Scientist: The target is a leucine-rich repeat protein from Holdemanella: MEICVYYEKINEDSIRIKRVYASTPTIEIPEFIDGYIVREIGNYCFSKKEVDLSNSVLSHEIPSSYYECSGIDVECVKLSKTVTKLGDYAFYNCRKLKEIFLPSSLICIGSDVFMNCLRLNHIYYDCSIFCVTILKQILTQITWDIEVDFIDGSIFYPEYNGGYDEVGRPISLP

The starting design is a 74-residue minibinder: MSLEEQMEAKLKELQRAFRKLRRKFPKEELTRLESILDEMTDIVETGSGTLQDFKDLVEEFGEEEERVKEKAKQ

Predicted structure:
Amino acid sequence: MEICVYYEKINEDSIRIKRVYASTPTIEIPEFIDGYIVREIGNYCFSKKEVDLSNSVLSHEIPSSYYECSGIDVECVKLSKTVTKLGDYAFYNCRKLKEIFLPSSLICIGSDVFMNCLRLNHIYYDCSIFCVTILKQILTQITWDIEVDFIDGSIFYPEYNGGYDEVGRPISLP
Amino acid sequence: MSLEEQMEAKLKELQRAFRKLRRKFPKEELTRLESILDEMTDIVETGSGTLQDFKDLVEEFGEEEERVKEKAKQ
Repeated sequence: MEICVYYEKINEDSIRIKRVYASTPTIEIPEFIDGYIVREIGNYCFSKKEVDLSNSVLSHEIPSSYYECSGIDVECVKLSKTVTKLGDYAFYNCRKLKEIFLPSSLICIGSDVFMNCLRLNHIYYDCSIFCVTILKQILTQITWDIEVDFIDGSIFYPEYNGGYDEVGRPISLP
Repeated sequence: MSLEEQMEAKLKELQRAFRKLRRKFPKEELTRLESILDEMTDIVETGSGTLQDFKDLVEEFGEEEERVKEKAKQ
């Protein structure tokens, strides 16, 4: 589904998304906007909190049928494989967010990214077994029974603190 | 801090407390706390209630938190 964003340049070829507008509560973040690689989701990007947009670029005029994708107006987000960072409080108070699709490219997450995402219950994670550290860091911020679906079919056991083999299975699960 | 900032800070405090409880208790035992957080969030984000409504919910959260913890000891 098409989106309209406020973004800022990180460097010559990549951007951070600051705010999203769309006509649906299901949001797909593309790999490229205005020819720039989408690398980061900014602080409070999907939250109702005000964000400083003074140095931001608007990708195109916001259609009259679009609304700010924030808070209760967000139910599903699919992050592109180009995204490497989620900012502080990026999904703060997204109380109707049920599903999120996370890319294997994530290398950094901020503080309280999913704080008060009361209904988040599915994470679809495009991750090799060597990226599990980021998933575990994310899960420390999520407090509900959450089904984690790896693209390769691996099963994640959040309460298990042993090791995982190369295909994502627990080495010593009883 | 402004009143709005104080309410937001208290809400974040309670959201963190709820996160800790959720790690120890099943979701069905925390339904009232979840509902309280929804109402408080509505007040902060939409202005749907009053300051007194927010203060009452803070008190109710504390009371319900204690009830959940006491039940678990039995």

Where do they meet?

Colleague: Mostly on target loops, where Tyr89, Tyr92, Met115 and Leu118 offer hydrophobic surface among polar Asn93 and Asn116 and charged Arg95 and Asp112. The binder's first helix runs from the tyrosines toward Thr143, and its second faces Asn93 and Arg95. All structures and binding outcomes here are computed, not measured.

Scientist: How does K12Y+E45D look for binding?

Colleague: Very poor; predicted binding deteriorates sharply. The binder's Lys12 hydrogen-bonds to target Tyr44, and its Glu45 to target Asn93. Tyrosine adds bulk and aspartate shortens the reach, but the mutant cannot be placed reliably, so neither can be singled out.

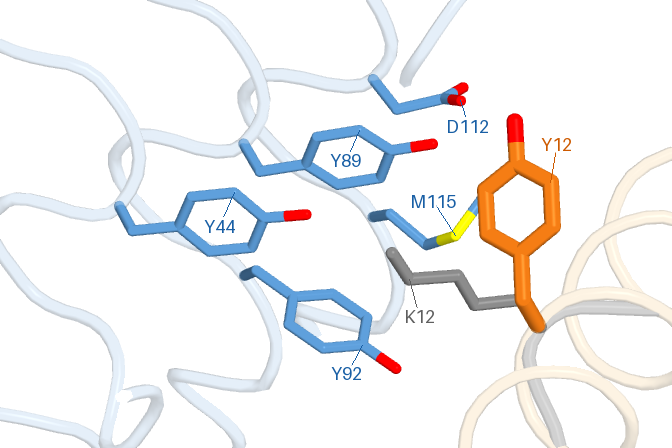
K12Y laid onto the earlier pose near target Tyr44, Tyr89 and Tyr92, with the old side chain gray, the new orange and target residues blue. Throughout, dashed lines are the polar contacts of just the one model drawn; the text counts only contacts that most of the models share.

Scientist: Would R19Q+T41E be a gain or a loss?

Colleague: A large predicted loss, with no dependable pose. Glutamine cannot keep binder Arg19's salt bridge to target Asp112. On the second helix, a longer, charged residue replaces Thr41, which hydrogen-bonds to target Asn116. Either could matter.

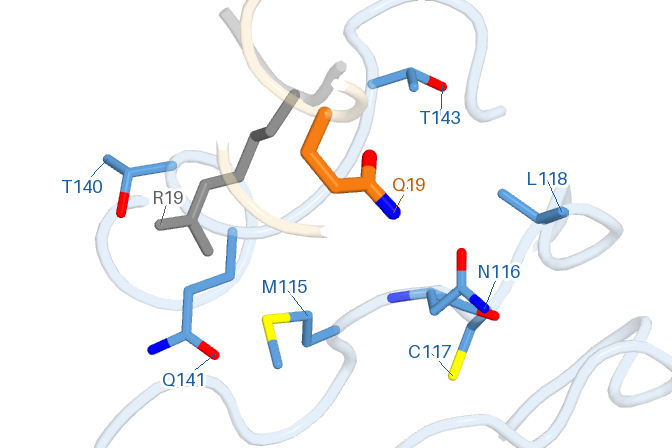
R19Q near target Met115, Gln141 and Thr143.

Scientist: What is the expected outcome of T41Y alone?

Colleague: Probably much weaker binding, and the docking becomes uncertain. The binder's small Thr41 nestles against target Asn93 and Arg95, so I infer there is little room for a ring.

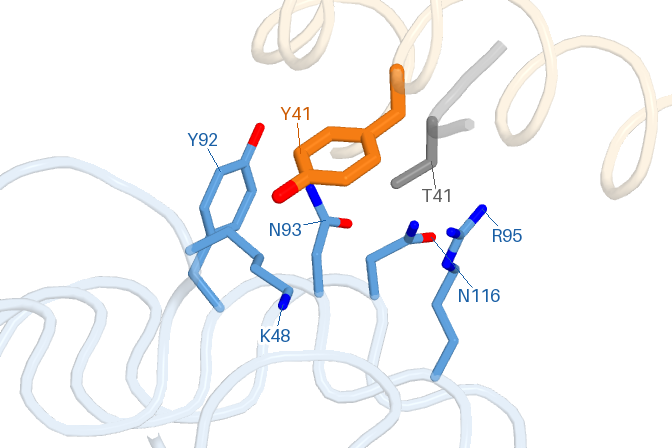
T41Y near target Asn93, Arg95 and Asn116.

Scientist: How does E8Y+E45L look?

Colleague: Far worse in the prediction, without a settled pose. Binder Glu8 hydrogen-bonds to target Tyr92, while Glu45 lies against target Lys48 and Asn93. Removing both acids may sacrifice useful polar pairing.

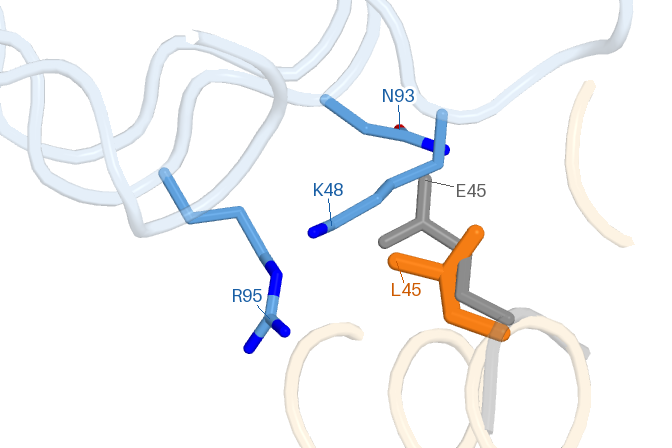
E45L laid onto the earlier pose near target Lys48, Asn93 and Arg95.

Scientist: Is E34D+E45V a gain or a loss?

Colleague: A heavy modelled loss, again with unclear placement. Aspartate offers less chain than binder Glu34 to rest on target Leu118, and valine cannot reproduce Glu45's side-chain hydrogen bond to target Asn93.

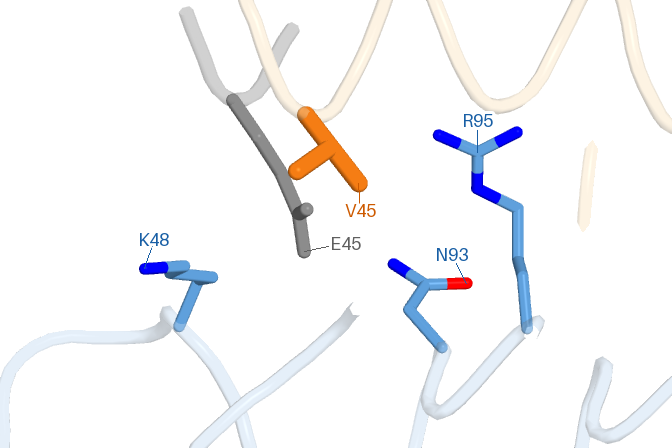
E45V near target Lys48, Asn93 and Arg95.

Scientist: What should we expect from R19D+K27L?

Colleague: Probably diminished binding, with no trustworthy pose. Binder Lys27 only grazes target Leu118, whereas Arg19 pairs with target Asp112. Putting acid beside acid is a plausible cause, though it isn't isolated. The starting sequence remains the working design.

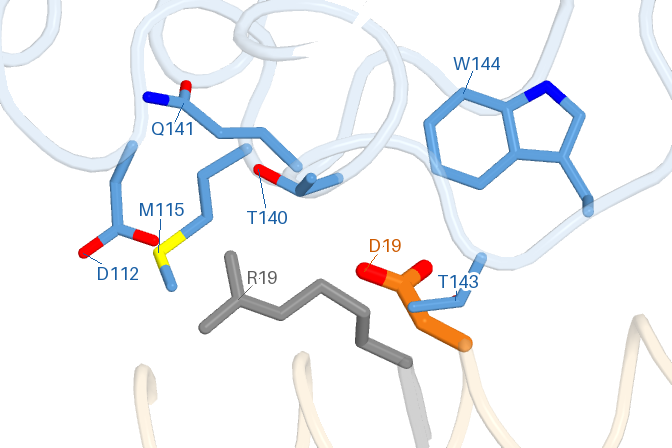
R19D near target Asp112, Gln141 and Thr143.

Scientist: How does K12L look for binding?

Colleague: Promising: predicted binding improves. Binder position 12 gives up its hydrogen bond to target Tyr44, and leucine settles against target Tyr92 and Met115, while binder Arg16 loses touch with that methionine. Aromatic rings and methionine apparently suit a compact hydrophobic partner better than a charged one. This becomes the working design.

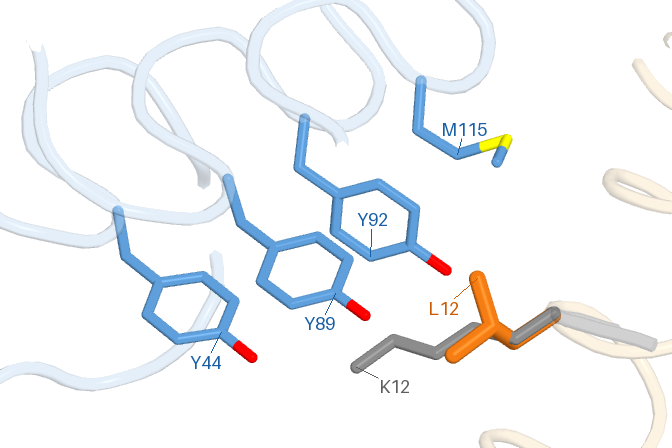
K12L among target Tyr44, Tyr89, Tyr92 and Met115.

Scientist: Would R19L+R22L be a gain or a loss?

Colleague: A predicted gain, although the binder surrenders salt bridges from Arg19 to target Asp112 and from Arg22 to target Asp145. Both leucines meet target Trp144; Leu19 also touches Met115 and makes a backbone hydrogen bond to Thr143. Binder Lys27 gains a bond to target Leu118's backbone, while binder Arg23 and Asp38 lose polar contacts. Hydrophobic burial may outweigh the losses, but the credit is shared. Both changes carry forward.

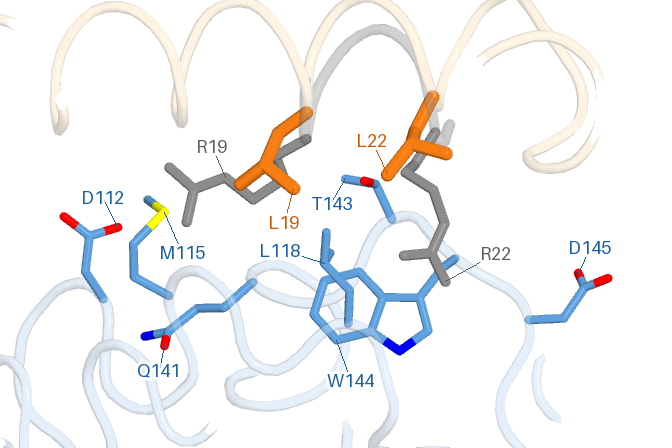
R19L+R22L near target Asp112, Met115, Trp144 and Asp145.

Scientist: What is the expected outcome of L11Q+L22H?

Colleague: Probably greatly diminished binding. Binder position 11 hardly reaches the target either way. His22 still touches target Trp144 and hydrogen-bonds to Ile142's backbone, but binder Leu19 loses Trp144 and its Thr143 bond, and Leu12 loses Met115. The new polar contact may not repay those disruptions.

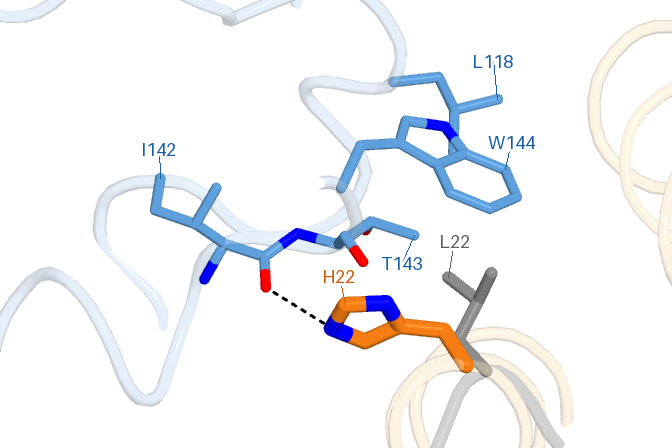
L22H beside target Ile142, Thr143 and Trp144.

Scientist: How does R16L+K27R look?

Colleague: Very poor; modelled binding falls steeply, and the binder shifts. Its Arg27 keeps the bond to target Leu118's backbone. Its Leu16 touches target Met115 but forfeits arginine's Tyr89 hydrogen bond and Asp112 salt bridge. I suspect that lost anchoring, though both changes could contribute.

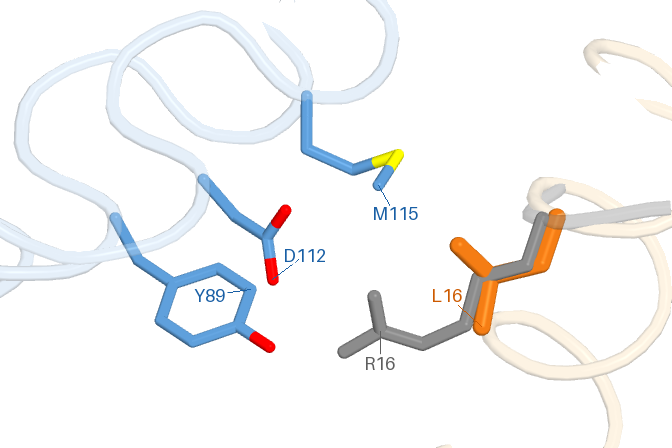
R16L near target Tyr89, Asp112 and Met115.

Scientist: Gain or loss for Q15Y?

Colleague: A large predicted loss, leaving the pose in doubt. Binder Gln15 hydrogen-bonds to target Tyr92 and Asn93 and lies against Asn116. Its slim amide both donates and accepts hydrogen bonds, in a spot that a bulky ring probably cannot fit.

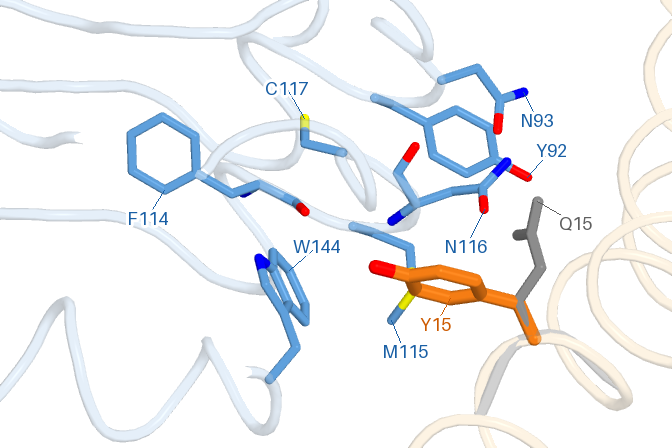
Q15Y laid onto the earlier pose near target Tyr92, Asn93 and Asn116.

Scientist: What is expected of R16E?

Colleague: Probably far weaker binding, with no convincing arrangement. Reversing the charge of binder Arg16 would turn attraction to target Asp112 into repulsion. Taken with the leucine mutant, this suggests the position needs its positive charge.

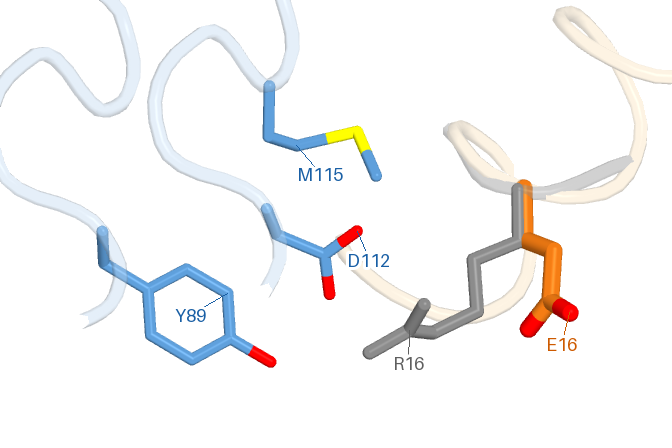
R16E laid onto the earlier pose near target Tyr89, Asp112 and Met115.

Scientist: How does L12Y look?

Colleague: Poor; predicted binding deteriorates. Binder Tyr12 contacts target Tyr89, Tyr92 and Met115 and hydrogen-bonds to Asp112. However, binder Arg16 loses its bond to target Tyr89, and binder Lys27 its bond to target Leu118. The larger ring may make its contacts at other residues' expense, so leucine stays.

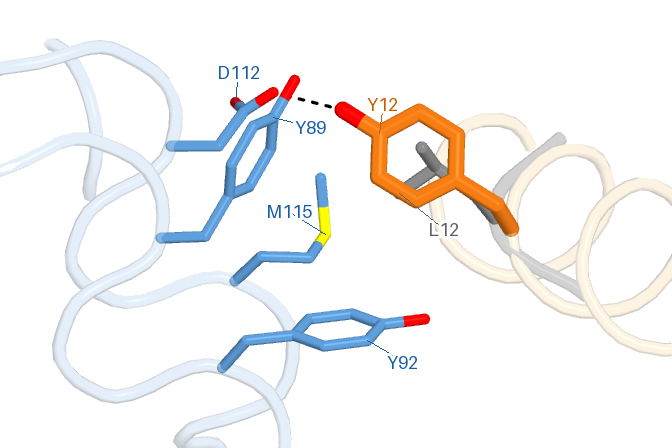
L12Y among target Tyr89, Tyr92, Asp112 and Met115.

Scientist: Would L11F+E45P be a gain or a loss?

Colleague: A severe computed loss, with placement unresolved. Binder Leu11 merely brushes target Tyr92. Proline removes binder Glu45's bond to target Asn93 and tends to disrupt helices, making it the likelier cause, though not a proven one.

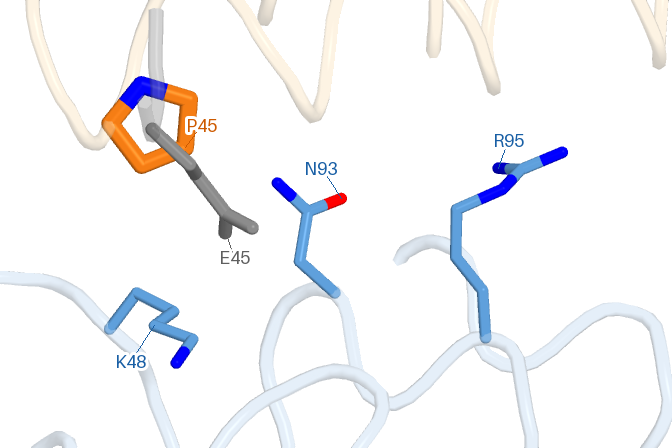
E45P near target Lys48, Asn93 and Arg95.

Scientist: What is the expected outcome of L19R+L37I?

Colleague: Probably improved binding. Binder Arg19 restores the salt bridge to target Asp112 and keeps the Met115 contact and Thr143 backbone bond, though it leaves Trp144. Binder Ile37 just skims target Asn116, where leucine made no steady contact, and binder Glu45 gains a salt bridge to target Arg95. Arginine may help by combining charge with a long nonpolar stem, but isoleucine's share is unknown. Both join the working design.

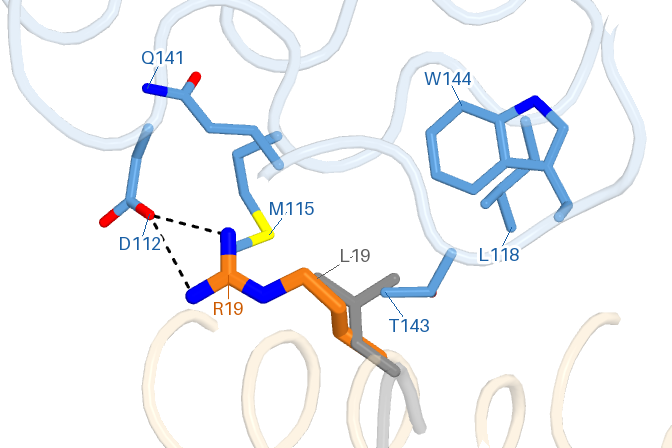
L19R near target Asp112, Met115, Thr143 and Trp144.

Scientist: Which design is best overall?

Colleague: That one, which differs from the start by K12L+R22L+L37I. It is predicted to bind far better, with a confidently modelled interface: MSLEEQMEAKLLELQRAFRKLLRKFPKEELTRLESIIDEMTDIVETGSGTLQDFKDLVEEFGEEEERVKEKAKQ

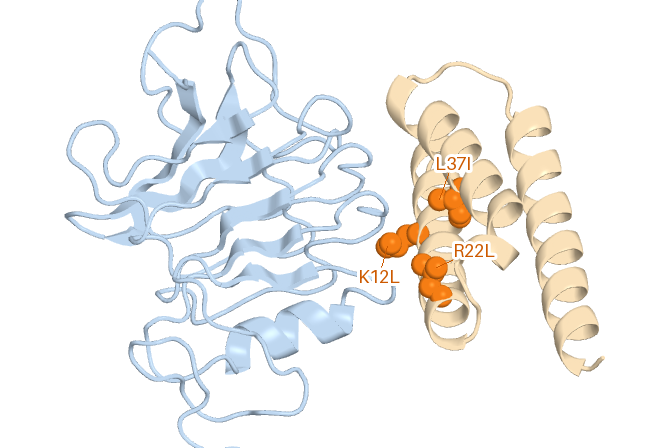
The final complex, target pale blue and binder pale orange, with side chains that differ from the start as orange spheres.

Scientist: So what does this target want from a binder?

Colleague: On the binder's first helix, the predictions favor leucine at 12 against target Tyr89, Tyr92 and Met115, glutamine at 15 bonding to Tyr92 and Asn93, and arginines at 16 and 19 paired with Asp112. Position 19 can also accommodate leucine. Leucine at 22, beside target Thr143, is favored too, though only tried with another change.

On the second helix, they favor small Thr41 against target Asn93 and Arg95, with binder Asp38, Asp42 and Glu45 answering Arg95's charge. Every mutant replacing Glu45 is predicted to be far worse, although each carries a second change.

They argue against tyrosine at binder positions 12, 15 and 41, acids facing target Asp112, and new contacts that cost established hydrogen bonds nearby.